A histidine on a strand of the TmlT protein, from Gammaproteobacteria, marks the site in this work. The starting nanobody's framework and CDR2 gather around it, while CDR3 runs alongside another target strand.

Target sequence: MTLAQGNYHIAISAEQLTDGQSMALKINGYNILLCKFDDQYYAFKNSCPHQSRPMTNAKVKAGKLICPMHGAQFSLSDGASMGSLTNRPLTRYEILVDNNAVHIKLPNEIESVSC

Starting nanobody: EVQLLESGGGEVQPGGSLRLSCAASGFTFSLNAMSWYRQAPGKQREWVSTIVSDGGTTYAESVKGRFTISRDNAKNTLYLQMSSLRAEDTAVYYCAAHVQSENYRPGETSEITVYWGQGTLVTVKP

Predicted structure:
């Protein structure tokens, strides 16, 4: 387990998400897709690399996340694309699960204040 | 309006103990996760501990075994019991509420807004 810099933000009690399902969250401006499969949790940016559309209600089967828009498939374990619709992987967020709480690590504030 | 008001900070000797409190209002306290964070001068804010609505707790490795987070839902109050304090625990401690939006529908994005208190200073004397 790594406790690297950055803030862990609580997303849900671990019991709010059923195996094989996903849940779309917005935390501190970050759009997140939280997934549960085989009693493990995974968090990704809620934007499909194929066409940058939300993956809200994505199904999770056989270790894969299936984007509901065009069926692009991605590995849960590393976010890698598993098909021909895109070669770009999912953006992953670190997760800490302990004592029935799911935490998602989000960047603190990593860029300067000017734009 | 969400309000979080920390208290209980102060000066303490190494090895000493303090109990921080955070009085909360403006949201359904019992249904939402609560956390403590801290920020030493010149450093980034760091997570300390979280307690979820069903009572589950998690701790940063640097405080595990020394700090205990708890909540009293009847009083809308979050606590942090700190013991075996060290100089590196010197920081402003912040209460945070992770308030989930109440107007979502199934299949929509569940929005979680993080609210912060003003902080209470803990100083562990060398």
């Amino acid at each position: 387990m790594t406790l690297a810099q950055g803030n862990y933000h609580i997303a849900i009690s671990a019991e709010q998400l059923t195996d094989g399902q996903s849940m779309a969250l917005k935390i501190n401006g970050y759009n997140i897709l939280l997934c549960k499969f085989d009693d493990q949790y995974y968090a990704f940016k809620n934007s499909c690399p194929h066409q940058s559309r939300p993956m809200t209600n994505a199904k999770v089967k056989a270790g894969k996340l299936i984007c509901p828009m065009h069926g692009a498939q991605f590995s849960l374990s590393d976010g890698a694309s598993m098909g021909s619709l895109t070669n770009r992987p999912l953006t992953r967020y670190e997760i800490l699960v302990d004592n029935n709480a799911v935490h998602i690590k989000l960047p603190n504030e990593i860029e300067s204040v000017s734009c | 309006e969400v309000q979080l008001l920390e208290s209980g900070g102060g000066e303490v000797q190494p090895g000493g103990s303090l109990r921080l409190s955070c009085a909360a209002s403006g949201f359904t306290f019992s249904l939402n996760a609560m956390s403590w964070y801290r920020q030493a001068p010149g450093k980034q804010r760091e997570w300390v501990s979280t307690i979820v609505s069903d009572g589950g707790t998690t701790y940063a490795e640097s405080v595990k075994g020394r700090f205990t987070i708890s909540r009293d839902n009847a009083k809308n109050t979050l606590y942090l019991q700190m013991s075996s304090l060290r100089a590196e625990d010197t920081a402003v401690y912040y209460c945070a509420a992770h308030v989930q939006s109440e107007n979502y529908r199934p299949g929509e994005t569940s929005e979680i807004t993080v609210y912060w208190g003003q902080g209470t200073l803990v100083t562990v004397k060398p």

Residues are numbered sequentially along each chain, not by an antibody scheme. All structures and binding changes here are computed predictions, with nothing measured at the bench. Each design makes one substitution in the template, meaning the best nanobody so far.

The first design makes T50I in CDR2, where threonine rests against that histidine, the target's H103, and hydrogen bonds to it. T50I is predicted to weaken binding. No reliable complex emerges, but isoleucine has no hydroxyl, so losing the hydrogen bond is a plausible cause.

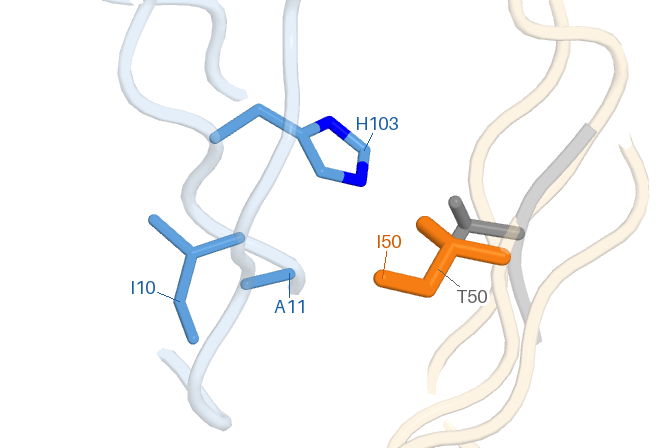
T50I is shown with the old side chain in gray, the new one in orange, and target residues I10, A11 and H103 in blue. Only one of the repeated predictions is pictured each time, with dashes for its possible hydrogen bonds; the discussion ignores those that don't recur across predictions.

T50Q replaces the same partner of target H103 with a longer polar residue. In the model, it likely disfavors complex formation. The glutamine cannot be placed with confidence. It can form hydrogen bonds, so threonine's short reach may matter as much as its polarity.

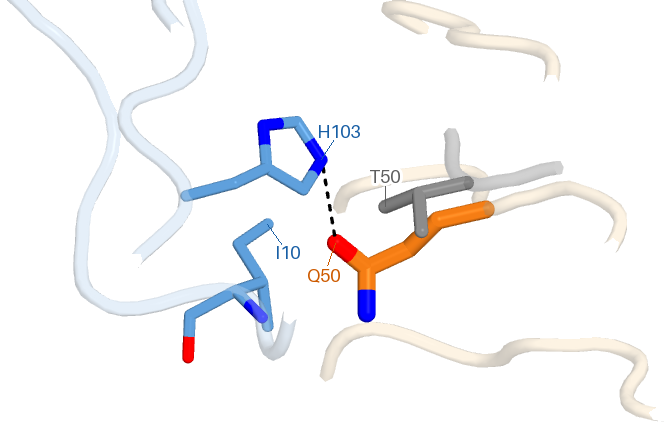
T50Q is shown beside target residues I10 and H103.

T58K changes another CDR2 threonine, which lies against target D98 and H103 and hydrogen bonds to the latter. It is expected to weaken the interaction with the target. The bound arrangement is uncertain. Lysine could in principle pair with D98, but perhaps cannot reproduce threonine's close fit.

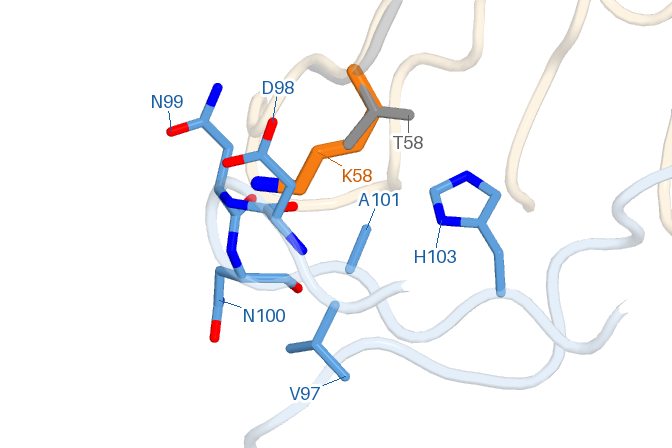
T58K is laid onto the template's pose, near target D98, N99 and H103.

I112W moves to CDR3, where isoleucine touches target I27 and shares a backbone hydrogen bond with K26. Predicted affinity is lower than the template's. There is no trustworthy pose to inspect, though the indole may be too bulky to let the backbones pair.

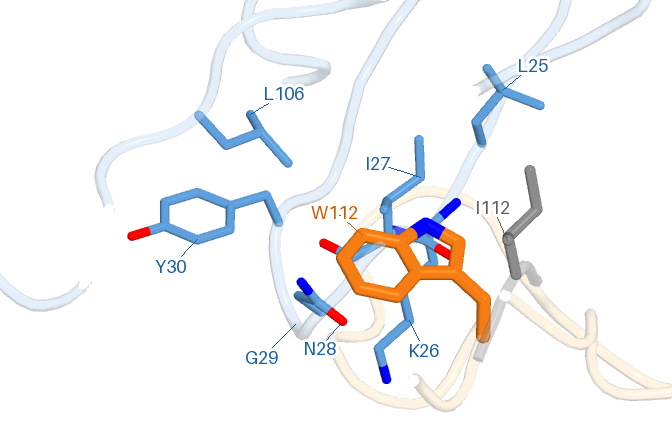
I112W is overlaid on the template's pose, with target L25, K26, I27 and N28.

V52H puts an imidazole in place of the CDR2 valine that contacts target A101. The substitution weakens predicted binding. The model settles on no clear placement, so a poor fit for the rigid, polar ring is only a guess.

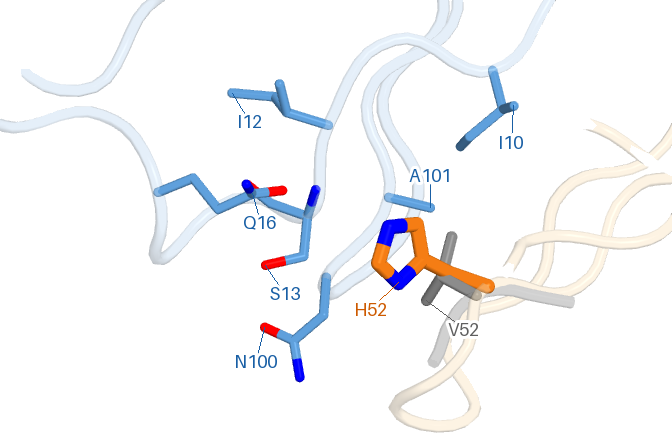
V52H is shown among target I10, S13, N100 and A101.

E108Q removes the charge from a CDR3 glutamate that only grazes target A24. By prediction, it likely favors complex formation, and this design becomes the template. Glutamine is just as peripheral, but hydrogen bonds appear elsewhere: from the backbones of binder R45 and W47 to target N7, and between the backbones of binder I112 and target N28. Local contacts do not explain the gain, which may reflect a shift in how the nanobody sits.

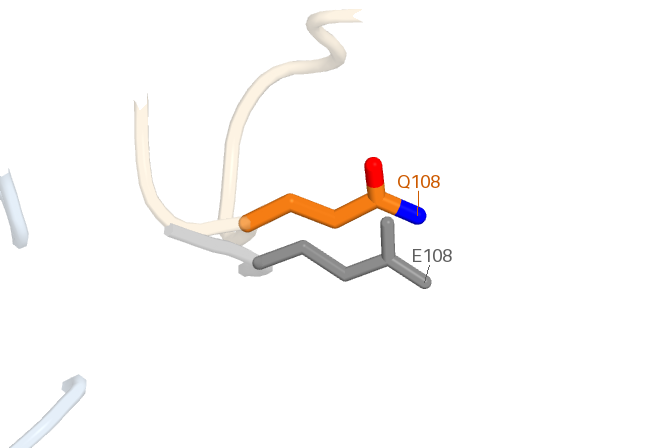
E108Q is shown with no target residue near enough to draw.

V52R returns to the CDR2 valine, which in this template leans on target I10. The thing to know about V52R is that it strengthens the modelled interaction, so it is carried forward. Arginine lies against target A101 and hydrogen bonds to S13 and the N99 backbone, while binder W116 gains contact with target H9. Its long, flexible chain probably reaches polar partners that valine and histidine cannot.

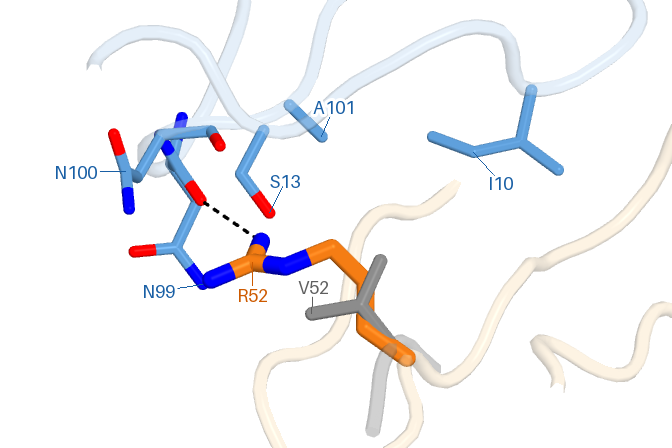
V52R is shown with target I10, S13, N99 and A101.

E111W replaces the CDR3 glutamate lying against target K26. Computed affinity falls far below the template's. No dependable complex is available to show why. An acidic side chain may suit the neighboring lysine much better than a large neutral ring does.

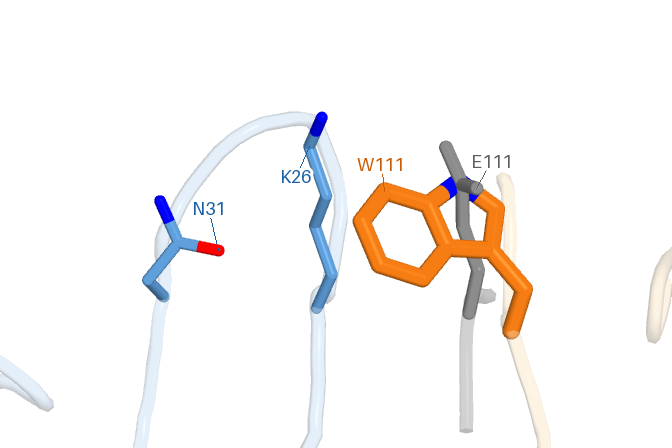
E111W is placed on the template's pose beside target K26 and N31.

T109I alters a CDR3 threonine that sits across target A24, L25 and K26. It has essentially no effect on predicted binding, and the template stays. Isoleucine touches the same residues, suggesting that a compact, branched shape suffices and the hydroxyl is dispensable.

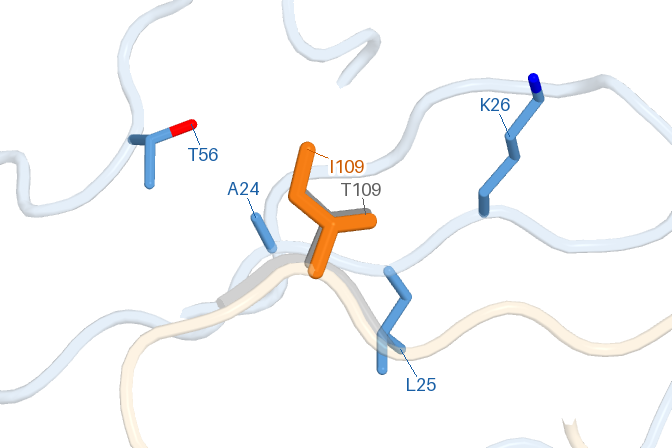
T109I is shown against target A24, L25 and K26.

S110L changes the next residue, a serine whose backbone hydrogen bonds to the backbone of target A24 and K26. The prediction is that it greatly favors complex formation, and it joins the template. Leucine keeps that pairing and adds side-chain contact with target M23 and L25. Covering these hydrophobic residues, which serine is too small and polar to do, probably accounts for the gain.

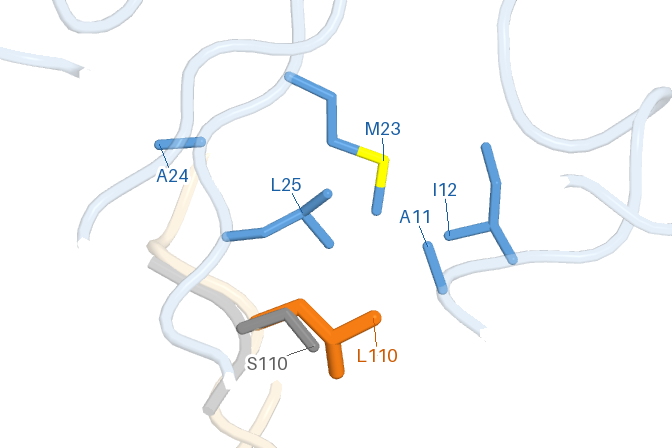
S110L is shown near target M23, A24 and L25.

L110P puts proline in place of that leucine, with its contacts along target M23 to K26. It is predicted to weaken the interaction. The backbone bond to K26 survives, but the bond to A24 and the packing against M23 and L25 disappear, and neighboring CDR3 contacts rearrange. Proline lacks both a backbone NH and leucine's reach, which likely explains the loss.

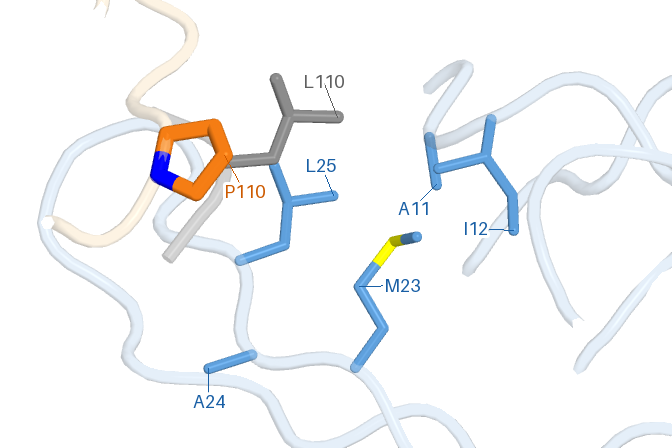
L110P is shown alongside target M23, A24 and L25.

I112S shortens the CDR3 isoleucine, which now touches target A11 and I27 and pairs with the backbone of K26 and N28. Modelled affinity is lower than the template's. Serine retains the backbone bonds but loses the hydrophobic contacts, and binder Q44 parts from target N108. Taken with I112W, this suggests a space suited to a medium-sized aliphatic side chain.

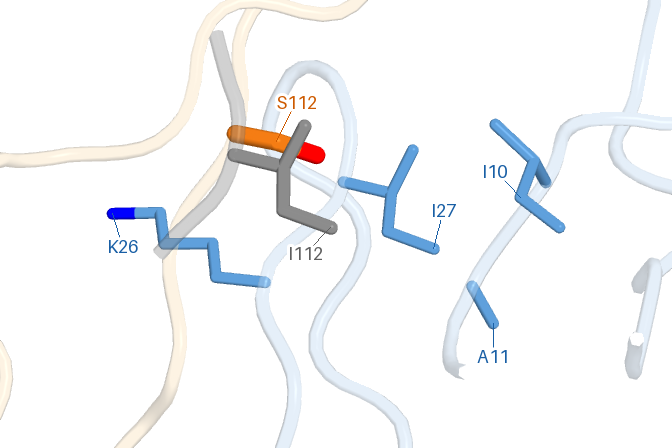
I112S is shown with target A11, K26 and I27.

T109F swaps the threonine spanning target A24, L25 and K26 for an aromatic residue. T109F is computed to weaken binding. Phenylalanine still meets A24 and K26 but no longer L25, so the broad ring seems to fit this strand less closely than threonine or isoleucine.

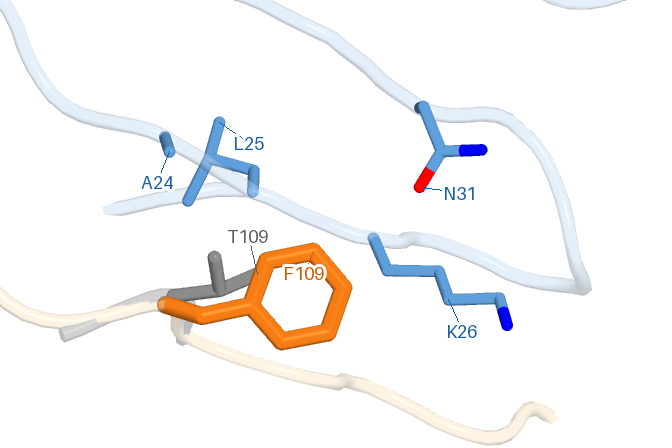
T109F is shown beside target A24, L25, K26 and N31.

H98F substitutes the histidine near the start of CDR3, which rests on target I10. In the model it likely disfavors complex formation, and by a wide margin. The new contacts cannot be read reliably. Phenylalanine would ordinarily suit an isoleucine neighbor, so histidine's smaller size or polarity may matter, possibly for the loop's shape.

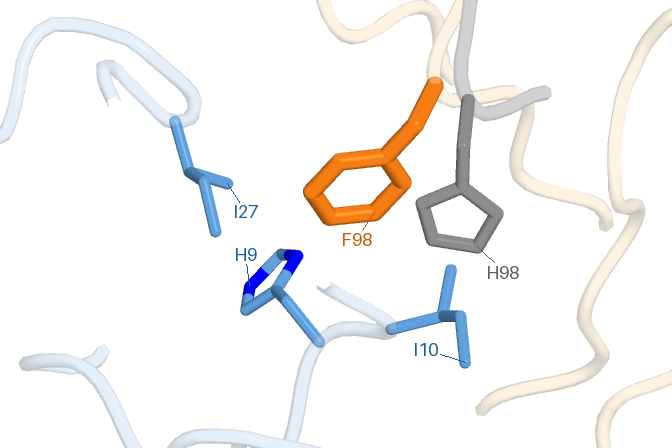
H98F is superimposed on the template's pose, with target H9, I10 and I27.

V114L lengthens a valine late in CDR3 that contacts target H9 and N28. It leaves the predicted interaction about where it is and is not kept. Leucine touches N28 but not H9, and binder Y37 loses its hydrogen bond to H9. Those contacts apparently contribute little, or their loss is offset.

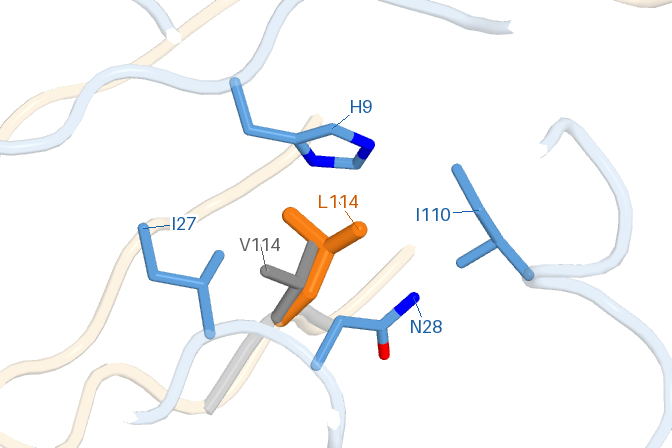
V114L is shown near target H9, I27 and N28.

T57Q changes a CDR2 threonine that hydrogen bonds to target N99 through its own backbone. Expected affinity is similar to that of the template, which stays unchanged. Glutamine makes the same bond, presumably because a backbone contact asks little of the side chain.

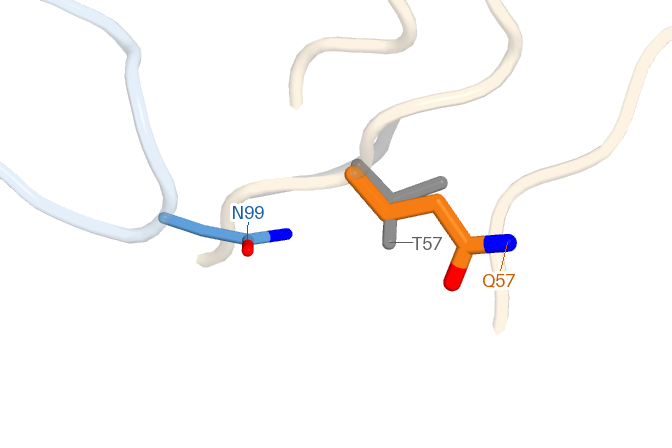
T57Q is shown next to target N99.

The best design overall carries E108Q, V52R and S110L. Its interface is modelled with confidence, and its predicted binding is far better than the starting nanobody's.

Final sequence: EVQLLESGGGEVQPGGSLRLSCAASGFTFSLNAMSWYRQAPGKQREWVSTIRSDGGTTYAESVKGRFTISRDNAKNTLYLQMSSLRAEDTAVYYCAAHVQSENYRPGQTLEITVYWGQGTLVTVKP

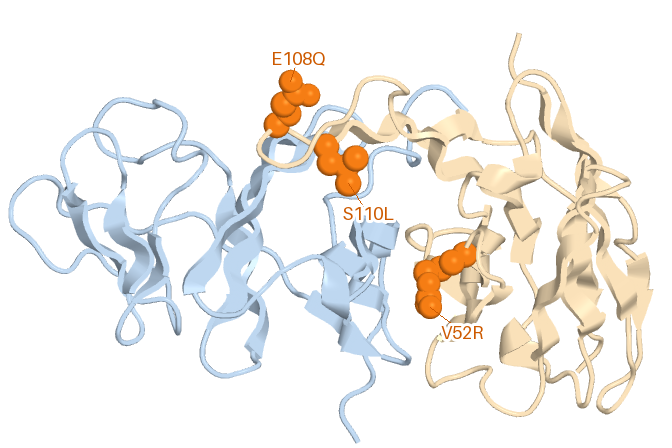
The whole final complex is shown with the target in pale blue, the binder in pale orange, and the side chains from V52R, E108Q and S110L as orange spheres.

Against this target, the predictions favor a CDR3 that pairs its backbone with target A24, K26 and N28 and covers the nearby hydrophobic surface with aliphatic side chains. That means leucine at binder position 110, against target M23 and L25, and isoleucine at 112, against target A11 and I27. Binder position 109 suits a compact threonine or isoleucine. The binder's H98 and E111 look worth keeping, though each is compared only with an aromatic replacement, and glutamine is preferred to glutamate at 108 for reasons that remain unclear.

In CDR2, the predictions favor small, polar threonines at 50 and 58 around target H103, which framework W47 also contacts, and a long hydrogen bond donor, arginine, at 52 to reach the backbone of target N99. Binder positions 57 and 114 tolerate the substitutions tried. The changes to avoid in the binder are large rings at 98, 109, 111 and 112, histidine at 52, bigger side chains at 50 and 58, proline at 110, and serine at 110 or 112, where the target offers hydrophobic surface to cover.